# Edits to a helical minibinder against a clostridial PRD domain protein

The binder covers a mostly helical surface of its target, a PRD domain protein from Clostridia. Hydrophobic patches on this surface flank a more polar, histidine-bearing centre, and an acidic loop borders it. The binder has 67 residues and meets the target with two helices.

Target sequence: MDINNRIKILYDGGVIDGKVRDLALKTAAWLSQMGINVEDEKGNMFITHLAMSFQRIKDGNTVEALEDFIIDELQNNKNYPKAQDFIDFIEKEGKIKLPESEKGYILLHICSLMEKEC

Starting design: SKRLSKLFEEQQDKSDGPIEALFKALDENEDEDDEEENKKKLRLIIQITEKFYKEIRKVLIIAKRLQ

Modelled complex:
């Protein structure tokens, strides 16, 4: 199932609104432009998780923050600079500030996805 | 850091399978007569996602303590 269908299901079901839908799709496009494959099942699921995160943030419902030692270890990941570029894109494009609780999980997702790139 | 990514992926695989099945079921059922069932499936996707985030935090804490 491709990302457009998953996002449509979430939008039609009222899980995400139109602005979150649009941001999620723009984010997927940005990743493709940066050479990060989001066309496989893992990439499609990542964008799905991202869309739900955007909606939680908008609704004021955040997840429990990751421990600082986990965040510190992520900063040593070779893909961390590109992961930060990704965060910057989301915040600029969505005109939002990601709370630290969600940012940590987004960084985990994108670093994991990037580890699959040769 | 590769260890974190591997642990994250392993935990994600446990939650993503059921989520994928729910999306497939929702895609195959566009009938309005099943609206209540579709809402249940959507709530399950949200619940599995929330559980995943709770579990991954615990897994990463435990992995660090065992080092």
């Amino acid at each position: 199932m491709d990302i457009n269908n998953r996002i449509k299901i979430l939008y039609d079901g009222g899980v995400i609104d139109g602005k979150v839908r649009d941001l999620a799709l723009k984010t997927a496009a940005w990743l493709s432009q940066m050479g990060i494959n989001v066309e496989d099942e893992k990439g499609n699921m990542f964008i799905t998780h991202l869309a739900m995160s955007f909606q939680r943030i908008k609704d004021g419902n955040t997840v429990e923050a990751l421990e600082d030692f986990i965040i510190d270890e992520l900063q040593n990941n070779k893909n961390y600079p590109k992961a930060q570029d990704f965060i910057d894109f989301i915040e600029k494009e969505g005109k939002i500030k990601l709370p630290e609780s969600e940012k940590g999980y987004i960084l985990l997702h994108i670093c994991s996805l990037m580890e699959k790139e040769c | 850091s590769k260890r974190l990514s591997k642990l994250f992926e392993e935990q994600q695989d446990k939650s993503d399978g059921p989520i994928e099945a729910l999306f497939k079921a929702l895609d195959e059922n566009e009938d309005e007569d099943d609206e209540e069932e579709n809402k249940k499936k959507l709530r399950l996707i949200i619940q599995i996602t929330e559980k995943f985030y709770k579990e991954i935090r615990k897994v990463l804490i435990i992995a660090k303590r065992l080092q």

All structures here are predicted, and the binding outcomes are computed from them rather than measured.

On the binder's first helix, Phe8 rests against target Leu108, His109 and Ser112, and Phe23 against a patch around target Ile9 and Leu10. On the second, Thr49 meets target Met52, Arg57 the acidic loop, and Leu60 target Ile70. Each trial edits the current lead, initially the starting design, and is compared with it. Edited residues always belong to the binder.

Trial 1. Changing Ile19 to Glu, Phe23 to Tyr and Phe52 to Trp is expected to lower affinity sharply. Ile19 originally lies against target Met45 and Phe23 in its largely nonpolar patch, while Phe52 only grazes target His109. The variant cannot be placed reliably, so its contacts are unknown, but polar groups at hydrophobic sites are a plausible cost.

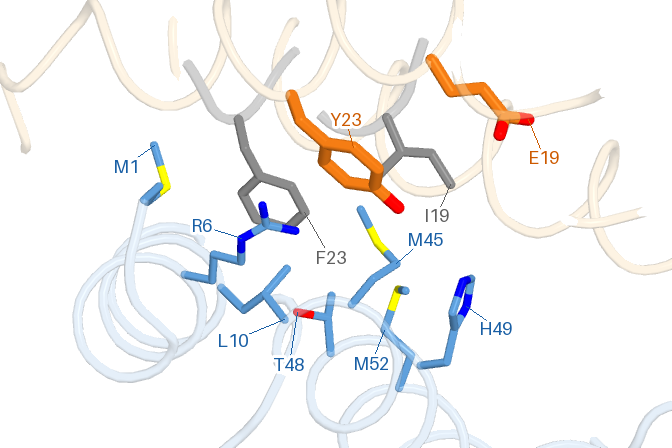
Phe23 to Tyr and Ile19 to Glu, overlaid on the earlier pose, with old side chains gray, new ones orange, and target residues including Leu10, Met45 and Thr48 blue. Dashes in these pictures mark polar contacts in a single prediction; the discussion ignores those that don't recur across predictions.

Trial 2. In this model, Glu9 to Lys with Leu60 to Glu appears to leave the binder worse at binding. Position 9 loses its salt bridges to target Lys42 and Lys116. Glu60 still touches target Ile70 and hydrogen-bonds to the backbone of target Glu67, but sits near that residue's negative charge. Either charge change could be responsible.

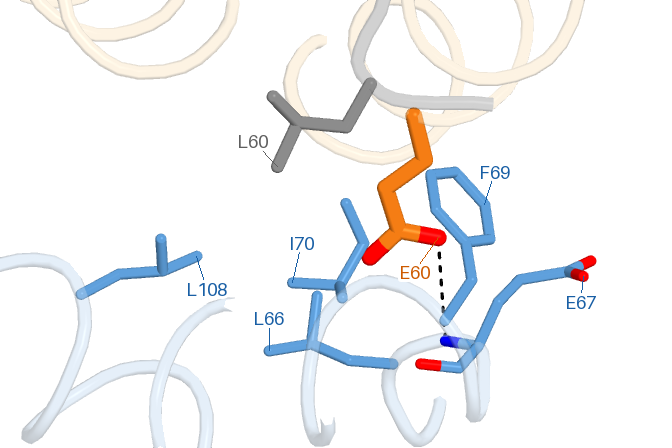
Leu60 to Glu beside target Leu66, Glu67 and Ile70.

Trial 3. If the binder is given Phe8 to Asn and Tyr53 to Trp, it is predicted to bind less well. Asn8 makes hydrogen bonds to target His109 and Ser112 but leaves target Leu108. Trp53 spreads over more of the central surface, without the tyrosine's hydrogen bond to target His109. The new contacts apparently do not repay these losses.

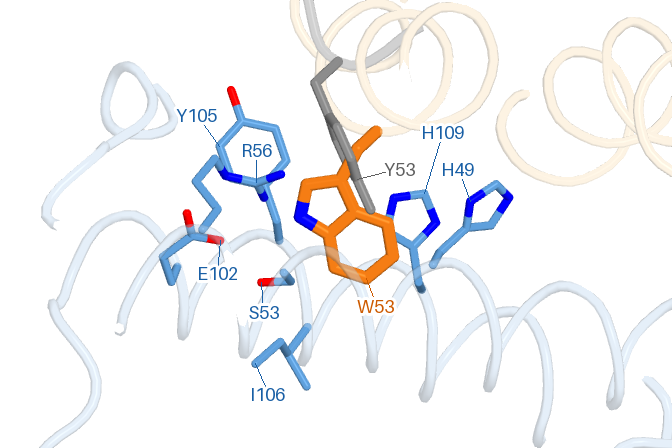
Tyr53 to Trp among target His49, Tyr105 and His109.

Trial 4. Under Phe52 to Leu and Leu60 to Arg, predicted binding is far worse. No dependable bound arrangement emerges. Since Phe52 has little contact to lose, the likelier cause is the charged arginine replacing a leucine that lies against target Ile70.

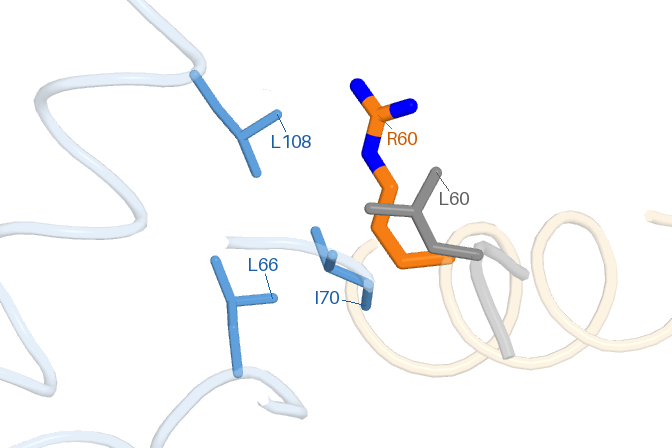
Leu60 to Arg, overlaid on the earlier pose, near target Leu66, Ile70 and Leu108.

Trial 5. With Leu4 to Tyr and Thr49 to Gln, the modelled association seems to improve. Tyr4 keeps the contact with target Glu73 and extends to Phe69 and Ile70. Gln49 stays against target Met52 while adding hydrogen bonds to His49, Ser53 and Arg56, as suits a longer polar side chain. Either edit may contribute, and both enter the current lead.

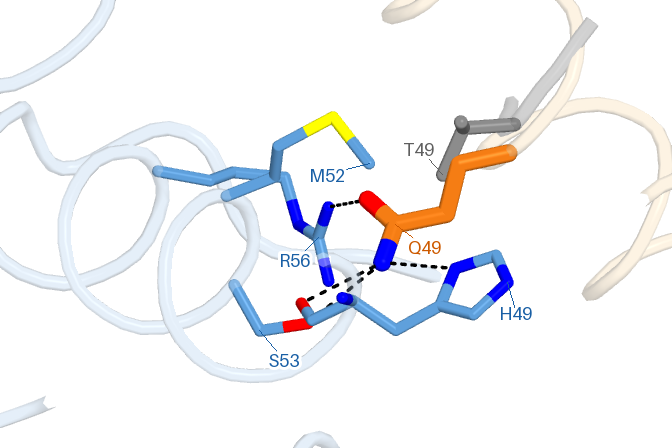
Thr49 to Gln with target His49, Met52, Ser53 and Arg56.

Trial 6. Changing Tyr4 to Phe and Arg57 to Gln is expected to leave affinity about intact. Phe4 touches the same residues, suggesting that the hydroxyl is dispensable. Gln57 exchanges salt bridges with target Glu64 and Glu67 for hydrogen bonds to that loop's backbone. Neither edit is kept.

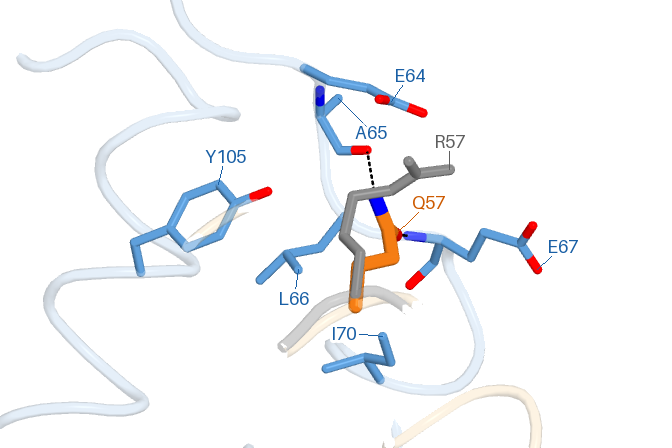
Arg57 to Gln beside target Glu64, Ala65 and Glu67.

Trial 7. In this model, Asp27 to Leu with Arg57 to Trp appears to weaken binding. Leu27 gains contact with target Ile9 but cannot keep the hydrogen bond to target Asn5. Trp57 replaces the salt bridges with a bulky ring against target Glu64, which may suit the acidic loop poorly.

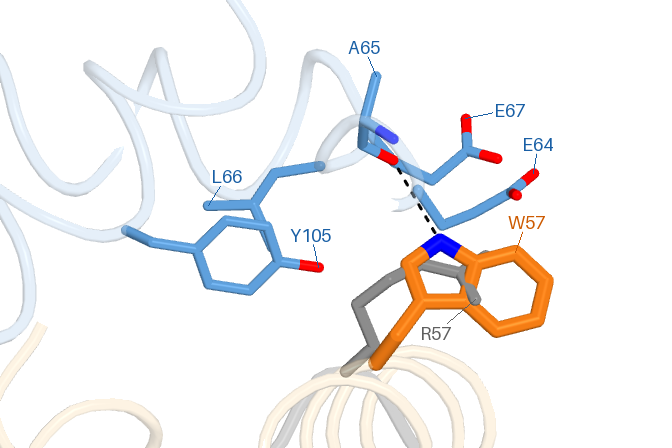
Arg57 to Trp near target Glu64, Glu67 and Tyr105.

Trial 8. If the binder is given Ser5 to Met and Leu60 to Phe, it is predicted to bind better. Met5 lies against target Cys111 and Ser112, where serine met Ser112 and Glu115. Phe60 retains target Ile70 and Leu108 and also reaches Leu66 and Phe69, probably filling this hydrophobic patch more completely. Both edits are carried forward.

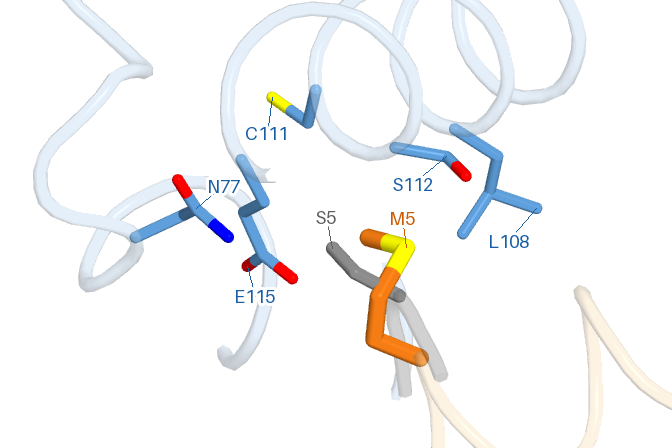
Ser5 to Met beside target Cys111, Ser112 and Glu115.

Trial 9. Under Asp16 to Val and Arg57 to Glu, computed binding is worse. Val16 stays on target Met45 but loses the hydrogen bond to target His49, as does binder Gln49. Glu57 puts a negative charge near target Glu64, formerly a salt-bridge partner. Repulsion and a disturbed polar centre may both matter.

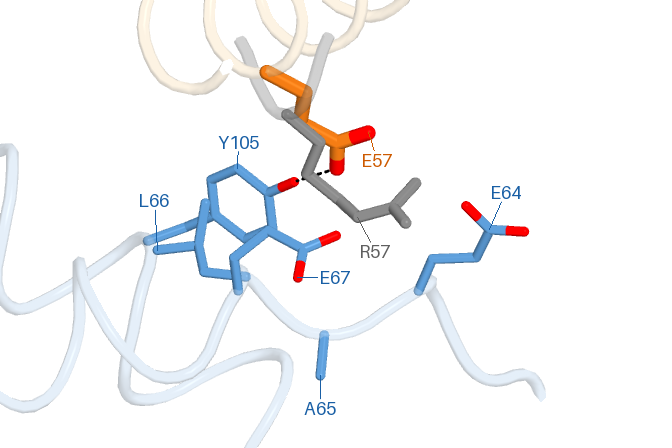
Arg57 to Glu near target Glu64, Glu67 and Tyr105.

Trial 10. With Tyr4 to Phe and Met5 to Leu, the modelled association seems to hold. Phe4 still covers target Phe69, Ile70 and Glu73, and Leu5 still meets target Cys111 and Ser112. Similar hydrophobic side chains appear interchangeable here, and the current lead stands.

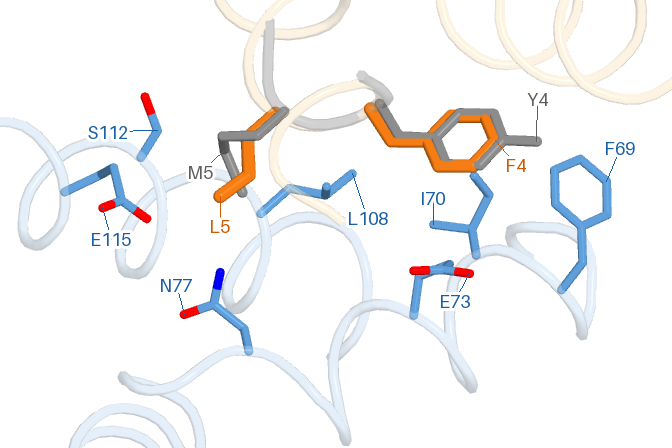
Met5 to Leu and Tyr4 to Phe with target Phe69, Ile70, Glu73 and Ser112.

Trial 11. Given Gln49 to Glu and Arg57 to Gly, the model would expect essentially unaltered binding. Glu49 keeps its packing and a hydrogen bond to target His49, though not those to Ser53 and Arg56. Gly57 makes no lasting contact. The contacts do not explain why these losses cost so little, but the arginine's salt bridges seem inessential. The edits are not retained.

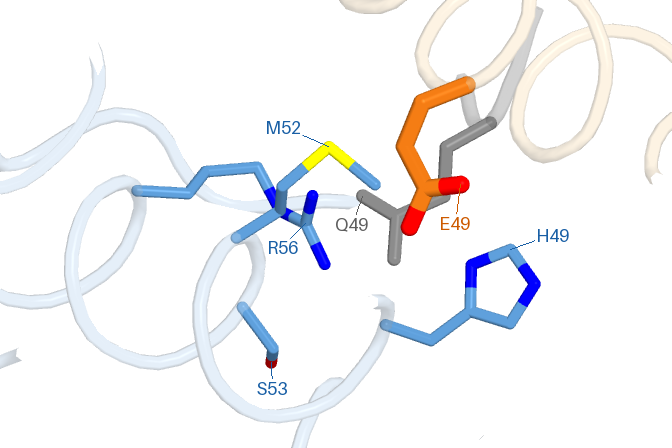
Gln49 to Glu with target His49, Met52, Ser53 and Arg56.

Trial 12. Changing Phe8 to Met and Leu26 to Ile is expected to lower affinity. Ile26 touches target Ile9 just as leucine does. Met8 keeps target Leu108 and His109 but loses Ser112, and binder Tyr53 no longer hydrogen-bonds to target His109. Together with trial 3, this suggests a preference for the ring at position 8, although neither trial isolates it.

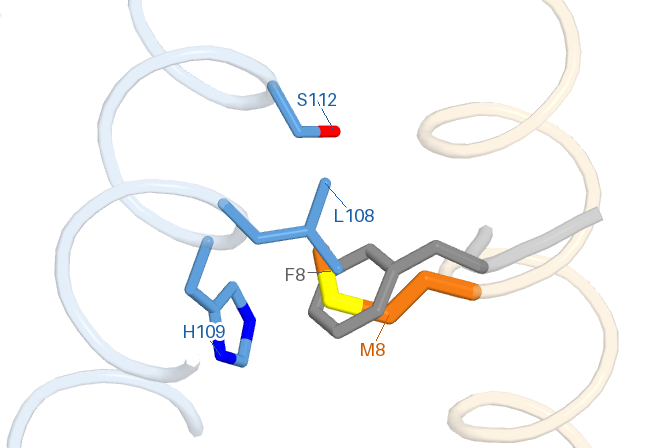
Phe8 to Met against target Leu108, His109 and Ser112.

Trial 13. In this model, Ser1 to Glu, Gln12 to Thr and Gln49 to Phe appear to leave the binder much worse at binding. Positions 1 and 12 make only glancing contact before and after. Phe49 lies against target Thr48, His49 and Met52 without glutamine's hydrogen bonds, and binder Asp16 also loses its bond to target His49. A large nonpolar ring probably fits this polar centre badly.

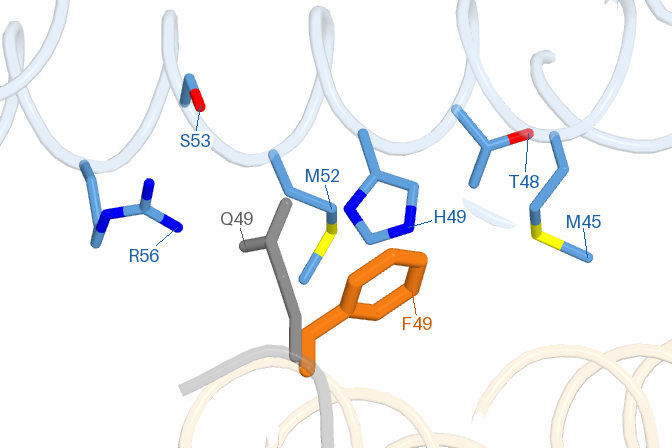
Gln49 to Phe among target Thr48, His49, Met52 and Ser53.

Trial 14. If the binder is given Ile46 to Val, Ile56 to Leu and Ile62 to Ala, it is predicted to bind better. Leu56 settles against target Tyr105, whereas the isoleucine only brushes target Leu66. Val46 draws back from target Val15, and position 62 has no persistent contact either way. The new packing at 56 is a plausible but unisolated cause. All three edits join the current lead.

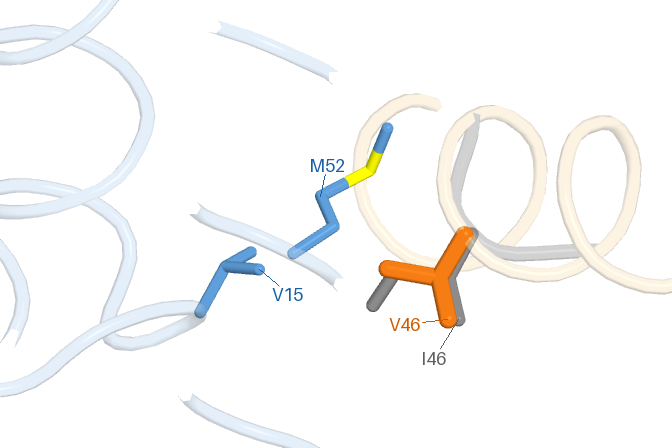
Ile46 to Val near target Val15 and Met52.

Trial 15. Under Glu20 to Trp, Phe23 to Trp and Lys64 to Tyr, predicted binding is worse. Trp20 forfeits a salt bridge to target Arg6, Trp23 loses target Met1, and Tyr64 remains on target Phe69. Nearby, binder Leu26 and Asp27 lose interactions with target Ile9 and Asn5, so the larger rings may displace this end of the helix.

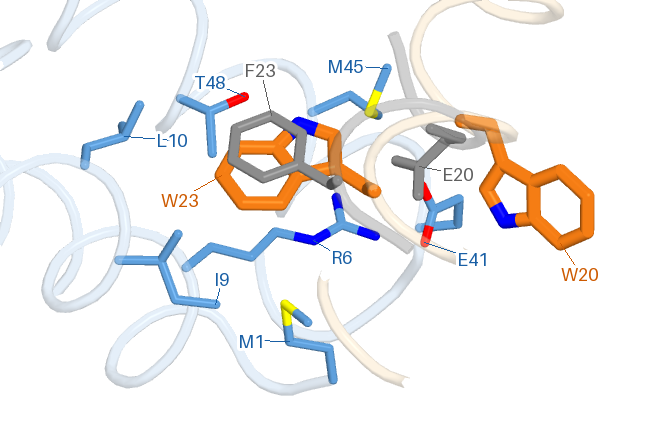
Phe23 to Trp and Glu20 to Trp near target Met1, Arg6, Ile9 and Glu41.

Trial 16. With Gln12 to Leu and Phe23 to Leu, the computed association seems to hold. Leu12 turns a glancing contact with target His49 into packing. Leu23 keeps target Met1 and Ile9 but no longer reaches Arg6, Leu10 or Thr48. Either the smaller side chain suffices or Leu12 compensates. The current lead is unchanged.

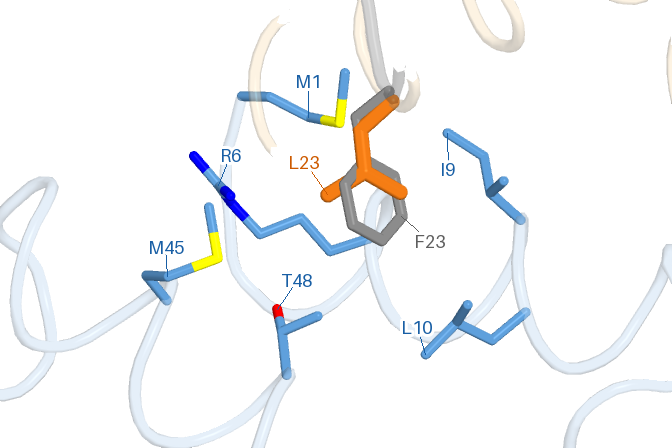
Phe23 to Leu with target Met1, Arg6, Ile9 and Leu10.

Trial 17. Given Glu20 to Asp and Glu50 to Leu, the model would expect much the same binding. Asp20 preserves both the salt bridge to target Arg6 and the proximity to the like-charged target Glu41. Leu50 makes closer contact with target Arg56, with no evident net benefit. Neither edit is adopted.

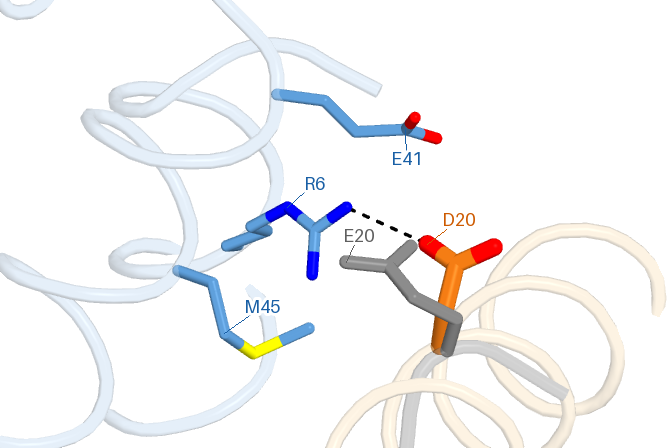
Glu20 to Asp near target Arg6, Glu41 and Met45.

Trial 18. Changing Glu9 to Asn and Lys39 to Gln is expected to leave affinity roughly intact. Asn9 gives up the salt bridge to target Lys42 but hydrogen-bonds to Ser112 and Glu115. Gln39 bonds to the backbone of target Gly13, where lysine had no stable partner. These exchanges may balance, and the current lead stays.

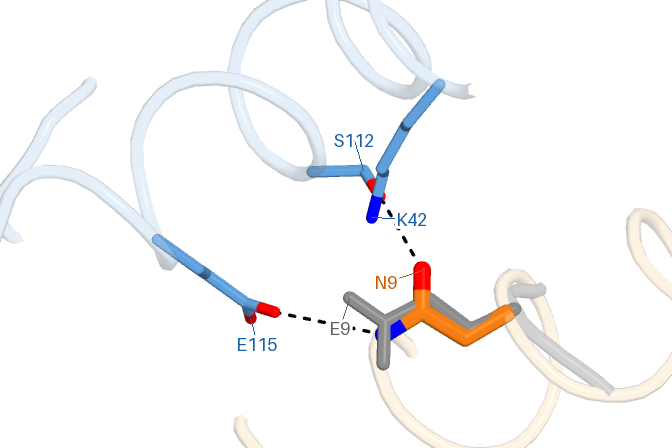
Glu9 to Asn with target Lys42, Ser112 and Glu115.

Trial 19. In this model, Gln12 to Leu with Phe52 to Leu appears to leave binding no better or worse. Leu12 gains packing against target His49 and His109 as position 52 largely gives it up, so one may stand in for the other. The edits are not kept, but the tolerance of Leu52 here fits Arg60 being the main liability in trial 4.

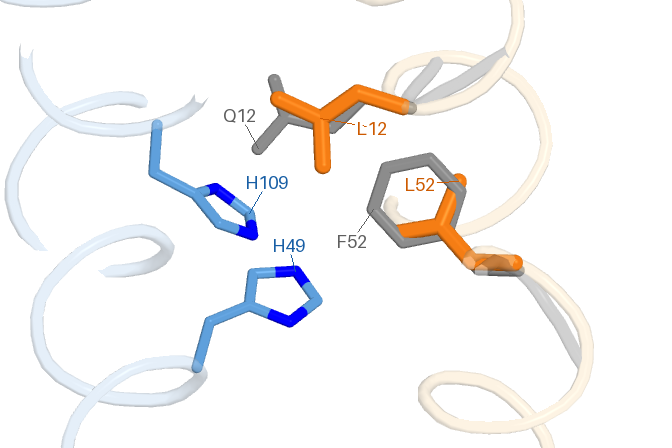
Gln12 to Leu and Phe52 to Leu beside target His49 and His109.

The best design overall comes from trial 14. It differs from the start by Tyr4, Met5, Val46, Gln49, Leu56, Phe60 and Ala62. Its interface is modelled with confidence, and it is predicted to bind far better than the starting design.

Final design: SKRYMKLFEEQQDKSDGPIEALFKALDENEDEDDEEENKKKLRLIVQIQEKFYKELRKVFIAAKRLQ

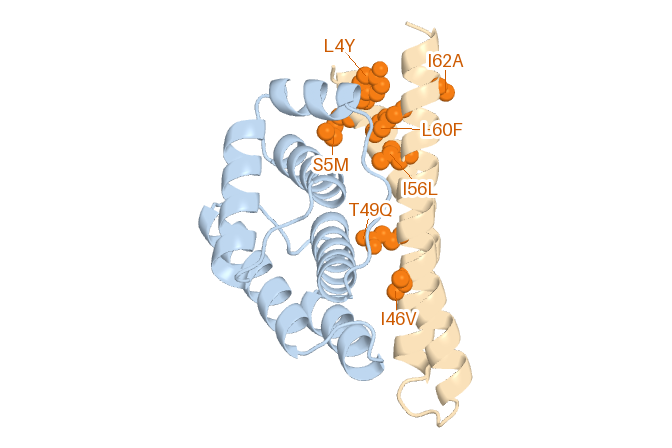
The final complex, with the target pale blue, the binder pale orange and side chains that differ from the start as orange spheres.

Because the edits come in groups, preferences at single positions remain inferences. The predictions favor broad hydrophobic coverage around target Phe69, Ile70 and Leu108, supplied by binder Phe60, Phe8 and either Tyr or Phe at 4. They also favor Met or Leu at binder position 5, against target Cys111, and Leu at 56, against target Tyr105. At the centre, they favor hydrogen bonds to target His49 from binder Asp16 and Gln49, with Glu tolerated at 49. At the other end, the favored binder keeps Ile19 on target Met45, Phe or Leu at 23 on target Ile9, and an acidic residue at 20 beside target Arg6.

The predictions disfavor a charge at binder position 60, a nonpolar ring at 49, loss of the ring at 8, and Tyr or Trp at 23. The salt bridges from positions 9 and 57 appear replaceable, with Asn tolerated at 9 and Gln or Gly at 57, but variants that reverse either charge or put Trp at 57 are expected to bind less well.